Mutating a Minibinder Against a CheW-like Domain

The target was a CheW-like domain-containing protein from Undibacterium.

Target sequence: MNNFAAPTDNASSANRQILNELRDEFDLSFSQQAGAGSEQAENFLVLKIAGDPYALRVSEISGLYADRAITALPSPVPELIGLSGFRGQVTPVYDLASLLGYPRAAKPKWIAALRHAAPVALAFEEFHIHLSITAQQITGLEKDSHLHDAIQTEGAVFPIIELHSVLKEIQQRADTARTIKER

Starting binder sequence: SLMELIKQAIELIEFIEDALELQSTNSKFVKINGLEKDPKAVRYSQKIANFIVSLRAQLIEKLKEVKRAS

Predicted starting complex, target first:
Amino acid sequence: MNNFAAPTDNASSANRQILNELRDEFDLSFSQQAGAGSEQAENFLVLKIAGDPYALRVSEISGLYADRAITALPSPVPELIGLSGFRGQVTPVYDLASLLGYPRAAKPKWIAALRHAAPVALAFEEFHIHLSITAQQITGLEKDSHLHDAIQTEGAVFPIIELHSVLKEIQQRADTARTIKER
Amino acid sequence: SLMELIKQAIELIEFIEDALELQSTNSKFVKINGLEKDPKAVRYSQKIANFIVSLRAQLIEKLKEVKRAS
Repeated sequence: MNNFAAPTDNASSANRQILNELRDEFDLSFSQQAGAGSEQAENFLVLKIAGDPYALRVSEISGLYADRAITALPSPVPELIGLSGFRGQVTPVYDLASLLGYPRAAKPKWIAALRHAAPVALAFEEFHIHLSITAQQITGLEKDSHLHDAIQTEGAVFPIIELHSVLKEIQQRADTARTIKER
Repeated sequence: SLMELIKQAIELIEFIEDALELQSTNSKFVKINGLEKDPKAVRYSQKIANFIVSLRAQLIEKLKEVKRAS
């Protein structure tokens, strides 16, 4: 498969390539920041949702964006904030706090585009990157629909958000909305 | 054609917006991780800044072309 660049405008094509390369370089830096540990370690993004700490697996994130504009969209799914564009792809953006049962974030400062077959992104208020975690530091939780495990560190516990489960819920809500319309 | 020049100017504005957003993301990332003096982070931040300068220069020239064609 060849380049997706616009073939008839060399300036436009060059600009798109440079922007993509800069984004790729940022994403690589993001992936490597806390994770320069052993091959058996996994990198996590620690974030705050309603003041409580949670972790996401960096391997499940395709890009991280600050202050990205979201075009609001009326929807029967209250967790859907709207649409944004990432690398030329229109992407639905959901409020992570509300998906976890918290009040909707007032000022989501960050968006994580997810590594997923369908375009989808999660918005949240704040994050820190600083955890390279081994399997020995992961412990089971009493199961919740979206929280199955936690990172145990010296003096802190970070529930891991199971993005698999979150994405399944998002898809189920979209299917339910379609079924009501069809009736 | 004038229509094509306008479309190219709009596209340049979109590139500038995307590059500014990347610059903002990087600045916050650098601050959160204490990387303000890291040589790699400084070099990367300069790459973004230089690209934005280039895009603005391209937009200025495109707007002159639009004015001449109108």

All structures and outcomes described here were computed predictions, not measurements.

1. The first candidate, A19V/L55I, scored below the starting design, which remained the baseline. Binder Ala19, in helix 1, had grazed target Leu19, and binder Leu55, in helix 2, had rested against target Asn15. Both replacements were β-branched, a shape that helices accommodate less readily, but the candidate could not be placed reliably on the target, so the cause stayed uncertain.

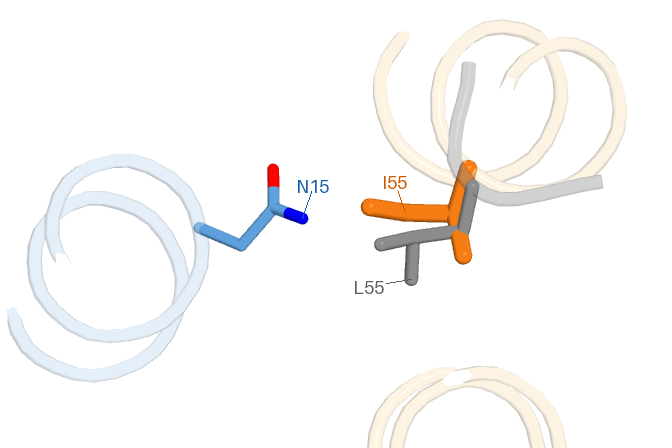
Binder mutation L55I beside target Asn15, with the old side chain in gray, the new one in orange and the target residue in blue. Dashes in these pictures mark polar contacts in a single prediction; some don't hold up in repeat predictions, and the text doesn't count them.

2. E11D/K47Y scored below the baseline. Binder Glu11 had hydrogen-bonded to target Ser12, while binder Lys47 had lain against target Leu22 and formed a salt bridge with target Glu25. No dependable model of the new complex emerged. Aspartate has less reach than glutamate and tyrosine lacks lysine's charge, so either mutation could have been responsible.

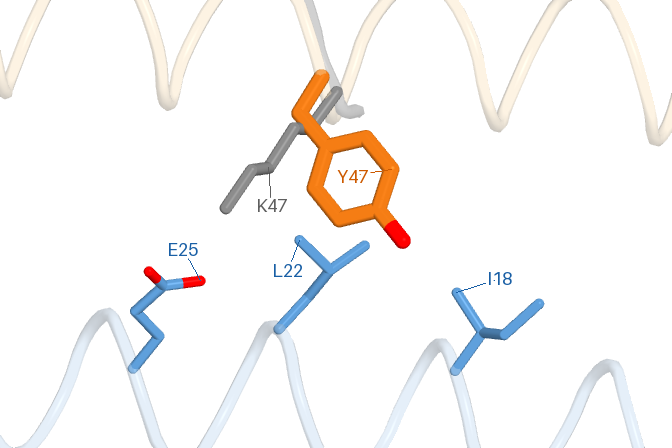
Binder mutation K47Y with target Ile18, Leu22 and Glu25.

3. With N26H/R43K, the candidate scored above the baseline, and both mutations were carried forward. Binder His26 sat against target Phe26 as the asparagine had, and binder position 43 made no persistent contact with either side chain. Elsewhere, binder Asn33 gained a hydrogen bond to the backbone of target His130, while binder Ser24 lost one to target Asp67. That exchange may have helped, but the mutated sites themselves offered no explanation.

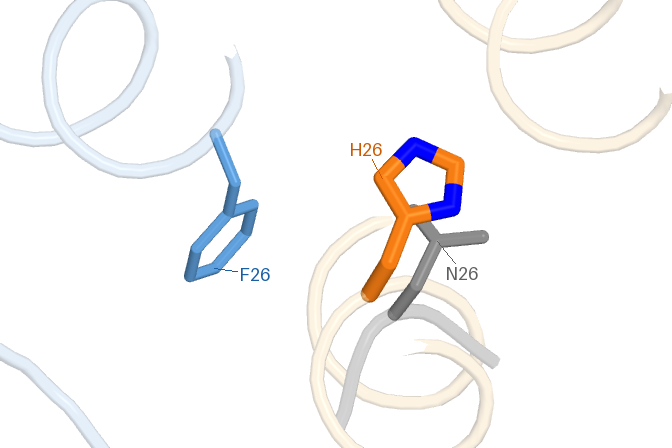
Binder mutation N26H next to target Phe26.

4. The pair I32Y/K47T scored far below the baseline. Binder Tyr32 retained the isoleucine's contacts with target Trp110 and Phe127. Binder Thr47 still touched target Leu22, but the salt bridge to target Glu25 disappeared, as did the hydrogen bond from binder Asn33. Lost charge pairing, the bulk of the new ring, or both may have contributed.

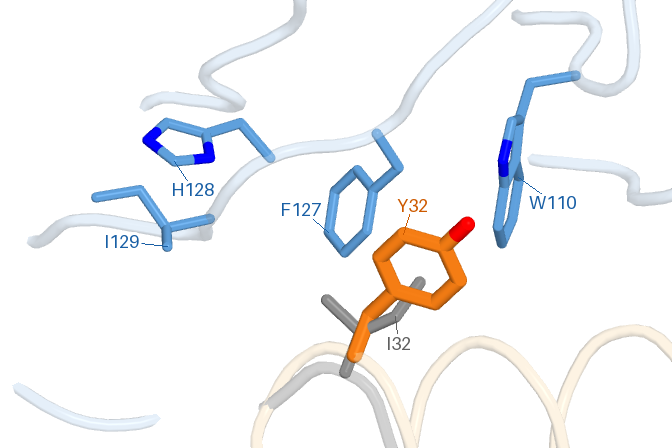
Binder mutation I32Y with target Trp110, Phe127, His128 and Ile129.

5. Q8N/F29M put the score far below the baseline. Binder Asn8 picked up a contact with target Thr8. Binder Met29 still met target Phe26, Phe30 and Phe127 but no longer reached target Leu64, and binder Asn33 again lost its hydrogen bond. A flexible chain plausibly filled this aromatic patch less well than a ring, although F29M was not tested alone.

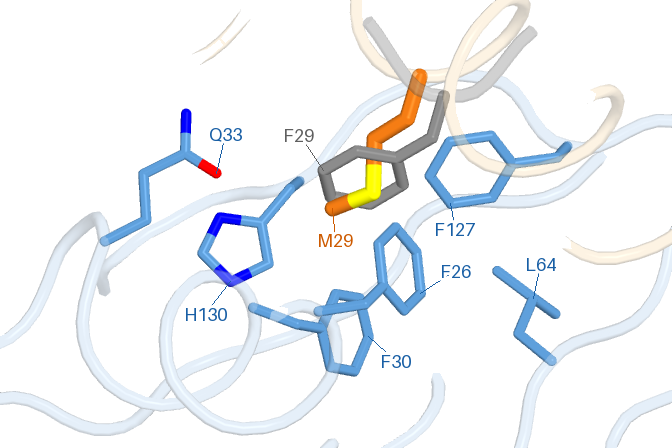
Binder mutation F29M among target Phe26, Phe30, Leu64 and Phe127.

6. The single mutation F29Y scored above the baseline and was retained. Binder Tyr29 stayed against target Phe26, Phe30 and Phe127, and touched target His130 in place of Leu64. Tyrosine probably suited the site because it preserved the ring among the phenylalanines while presenting a hydroxyl to the more polar rim.

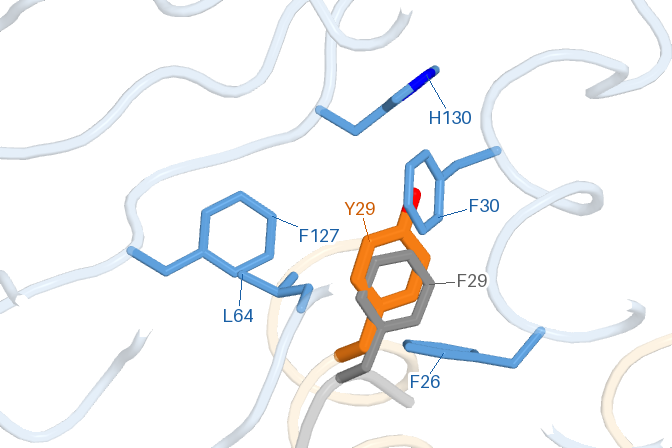
Binder mutation F29Y among target Phe26, Phe30, Leu64, Phe127 and His130.

7. The candidate carrying E11D/D18K scored far below the new baseline. Binder Glu11 had hydrogen-bonded to target Ser12, and binder Asp18 had leaned on target Leu19; the mutant's position on the target was uncertain. A lysine may have been unwelcome near target Arg16 and Arg23, but E11D had also appeared in candidate 2, so the shortened acid remained suspect too.

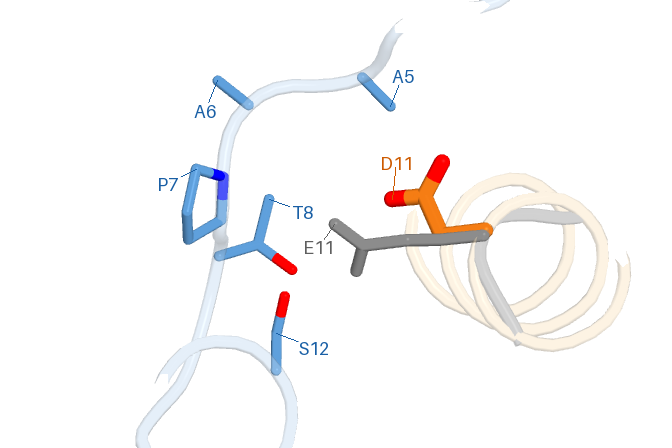
Binder mutation E11D, overlaid on the earlier design's pose, near target Pro7, Thr8 and Ser12.

8. For I32M/Y44V, the score fell far below the baseline. Binder Ile32 had fitted against target Trp110 and Phe127. Binder Tyr44 had covered target Leu22, Glu25 and Phe26 and hydrogen-bonded to the backbone of that leucine. Valine may have been too short, or methionine too flexible, but there was no trustworthy complex in which to check either idea.

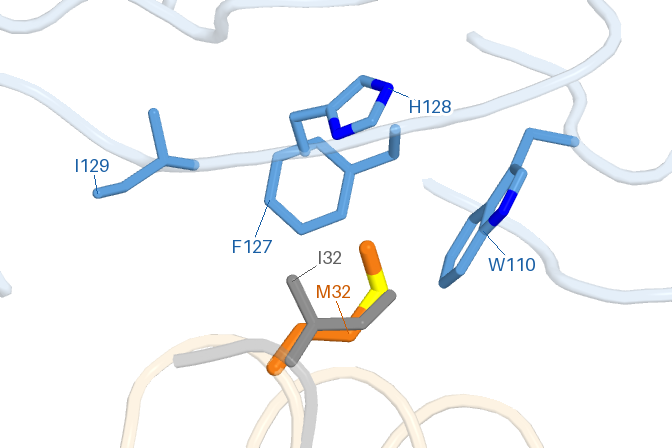
Binder mutation I32M beside target Trp110, Phe127, His128 and Ile129.

9. E21D/L22H scored below the baseline. Binder Asp21 preserved the salt bridge to target Arg68 but lost the packing that the longer glutamate had supplied. Binder His22 touched target Arg23 and Phe26 but, unlike the leucine, missed target Leu22. Thinner packing at these sites was a likely cause, despite a new contact between binder Phe15 and target Ser12.

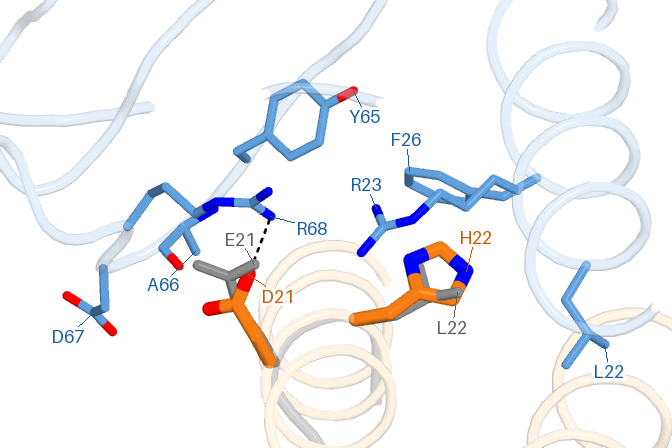
Binder mutations E21D/L22H with target Leu22, Arg23, Phe26 and Arg68.

10. Combining two mutations as E14Q/E21R gave a score far below the baseline. Binder Glu14 had lacked a lasting target partner, whereas binder Glu21 had formed a salt bridge with target Arg68. Repulsion between the arginines was the simplest inference, although the candidate's placement was unreliable and E14Q could not be excluded.

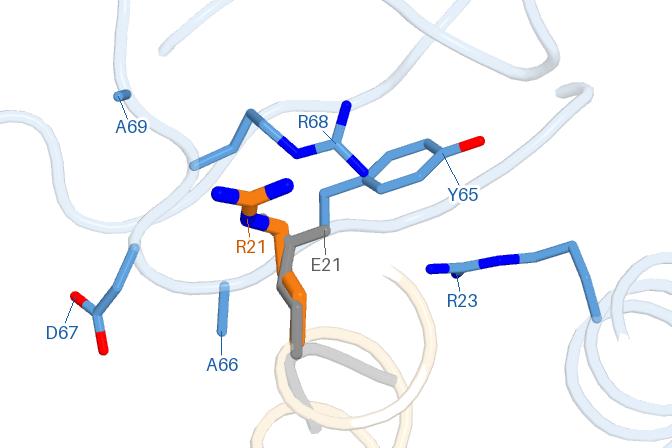
Binder mutation E21R, overlaid on the earlier design's pose, near target Arg23, Asp67 and Arg68.

11. I32D/L55M scored far below the baseline. The model settled on no clear arrangement for the complex. Aspartate introduced a charge where binder Ile32 had covered target Trp110 and Phe127, and shielding a carboxylate from water is generally costly. This seemed a likelier cause than replacing binder Leu55 beside target Asn15, but the effects were not separated.

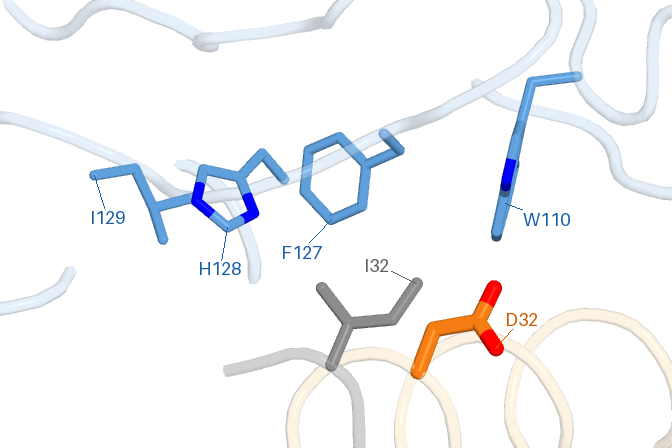
Binder mutation I32D near target Trp110, Phe127, His128 and Ile129.

12. With Y29H/L35M, the design scored far below the baseline. Binder Tyr29 had nestled among target Phe26, Phe30, Phe127 and His130, while binder Leu35, in the loop, had only brushed target Gln33. The new contacts could not be assigned with confidence. Histidine, smaller and more polar than tyrosine, may have matched the phenylalanine cluster poorly.

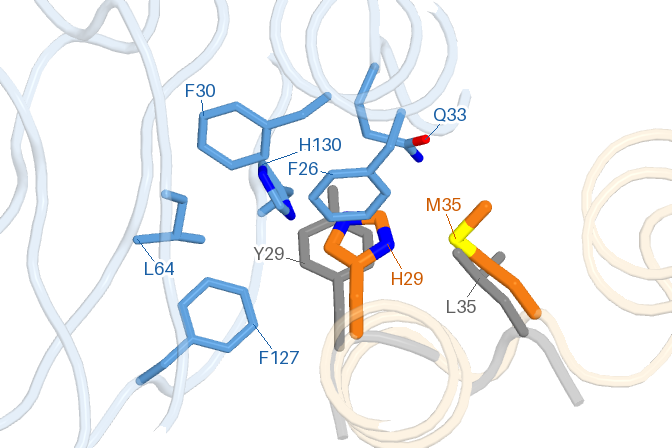
Binder mutations Y29H/L35M with target Phe26, Phe30, Gln33, Phe127 and His130.

13. The E14K/L22E candidate scored below the baseline. Binder position 14 still had no regular partner. Binder Glu22 formed salt bridges with target Arg23 and Arg87 but gave up the leucine's contacts with target Leu22 and Phe26. Binder Asp18 also paired with target Arg23, and binder Ile48 reached target Leu22. The added charge pairs apparently did not repay the lost hydrophobic packing, though E14K may have contributed.

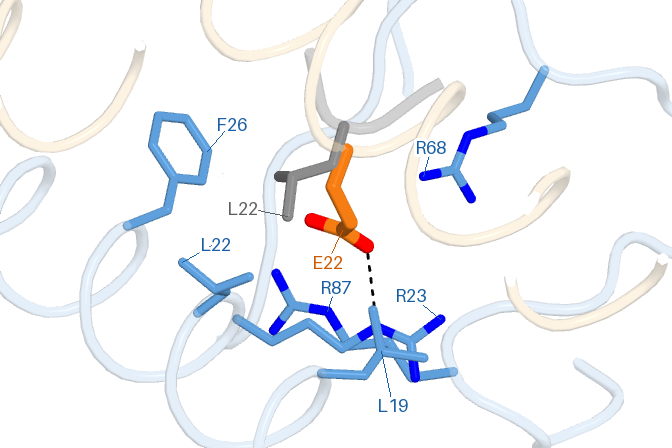
Binder mutation L22E among target Leu22, Arg23, Phe26 and Arg87.

14. T25S/Y44L produced a score below the baseline. Binder Ser25 kept the hydrogen bond to the backbone of target Ala66 and the contact with target Phe26, but without threonine's methyl group it no longer packed against target Tyr65 and Ala66. Binder Leu44 stayed on target Glu25 and Phe26 while losing both its packing and its hydrogen bond with target Leu22. This candidate alone could not show which loss mattered.

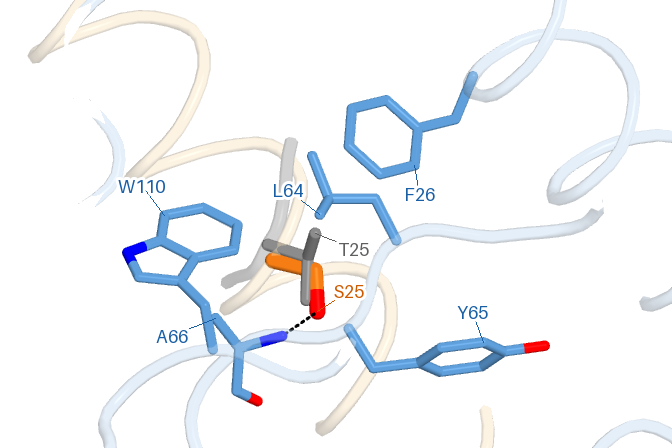
Binder mutation T25S beside target Phe26, Tyr65 and Ala66.

15. E4R/H26N scored about level with the baseline and was not adopted. Binder Glu4 had skimmed target Thr8, and its arginine replacement found no stable partner. Binder Asn26 met target Phe26 as the histidine had. Unless the mutations offset each other, histidine was not essential here, which left the gain in candidate 3 unassigned.

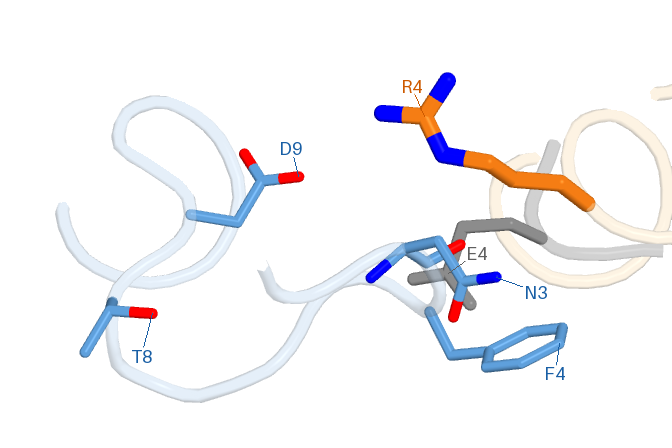
Binder mutation E4R near target Asn3, Phe4, Thr8 and Asp9.

16. E4T/F51Y left the score essentially unchanged, and the baseline stood. Binder Thr4 made no sustained contact. Binder Tyr51 kept the phenylalanine's packing against target Ile18, Leu19 and Leu22, and hydrogen-bonded to the side chain and backbone of target Asn15. Binder Phe15 gained contact with target Ser12, while binder Asp18 left target Leu19. The new hydrogen bonds may only have repaid the cost of removing the hydroxyl from water.

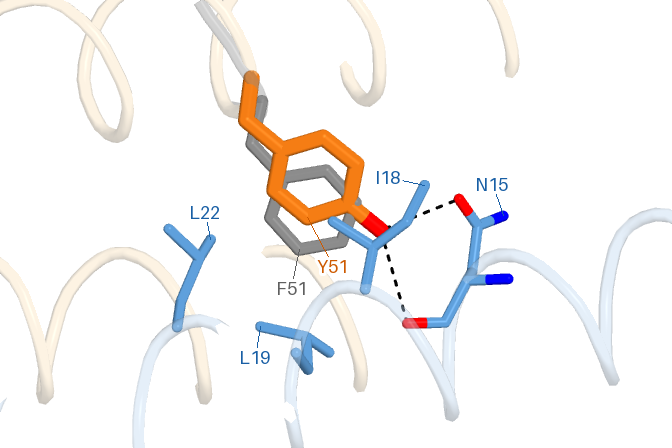
Binder mutation F51Y with target Asn15, Ile18, Leu19 and Leu22.

17. The E4R/Y44L candidate scored above the baseline and replaced it. Binder Arg4 had no consistent target contact, and binder Leu44 again held target Glu25 and Phe26 while giving up target Leu22, so the contacts did not explain the gain. Since candidate 14 shared Y44L, T25S became the likelier cause of that earlier decline, although neither E4R nor Y44L was tested alone.

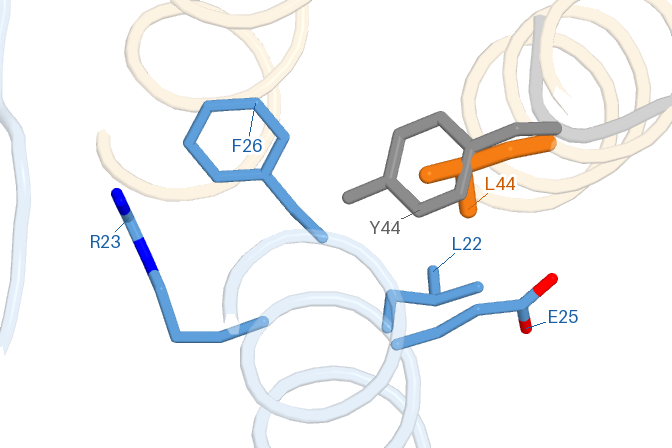
Binder mutation Y44L beside target Leu22, Arg23, Glu25 and Phe26.

Candidate 17 was the best design overall. It carried E4R/N26H/F29Y/R43K/Y44L, scored far above the starting design and had a confidently predicted interface.

Final binder sequence: SLMRLIKQAIELIEFIEDALELQSTHSKYVKINGLEKDPKAVKLSQKIANFIVSLRAQLIEKLKEVKRAS

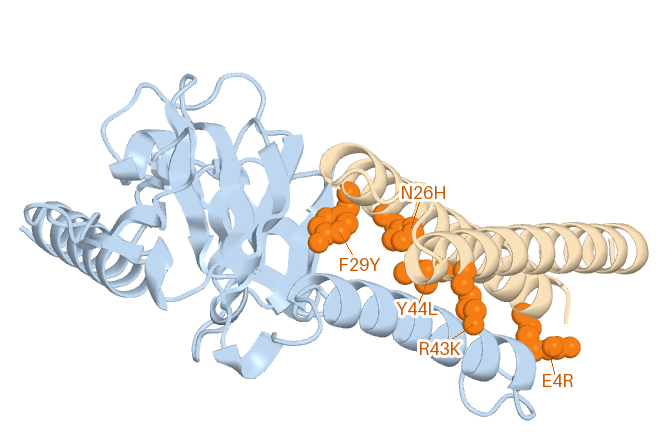
The whole final complex, with the target in pale blue, the binder in pale orange and side chains that differ from the start as orange spheres.

Taken together, the predictions favored hydrophobic coverage of the target's aromatic surface by binder helix 1. The clearest preference was for tyrosine at binder position 29, which in the final model touched target Phe26, Phe30, Leu64, Phe127 and His130 and hydrogen-bonded to target Gln33. Paired mutations also suggested keeping binder Ile32 against target Trp110 and Phe127, binder Leu22 against target Leu22 and Phe26, and binder Thr25 against target Tyr65 and Ala66. On binder helix 2, position 51 accepted phenylalanine or tyrosine over target Ile18, Leu19 and Leu22, while position 44 accepted leucine or tyrosine beside target Phe26.

Around this core, the favored designs kept long, complementary polar side chains: binder Glu21 for target Arg68, binder Lys47 for target Glu25, and binder Glu11 for target Ser12. Binder Lys28, Asn33 and Gln58 added modelled polar contacts with target Asp67, His130 and Asn15, respectively, and binder Phe15 added packing, but these were never varied.

The changes to avoid, with the caution that each came with a second mutation, were charged or polar replacements at binder positions 22 and 32, methionine or histidine at 29, smaller side chains such as serine at 25 or valine at 44, and shortened, neutralized or reversed charges at the edge of the interface. Extra salt bridges and hydrogen bonds did not guarantee better predicted binding, particularly when they came at the expense of hydrophobic packing.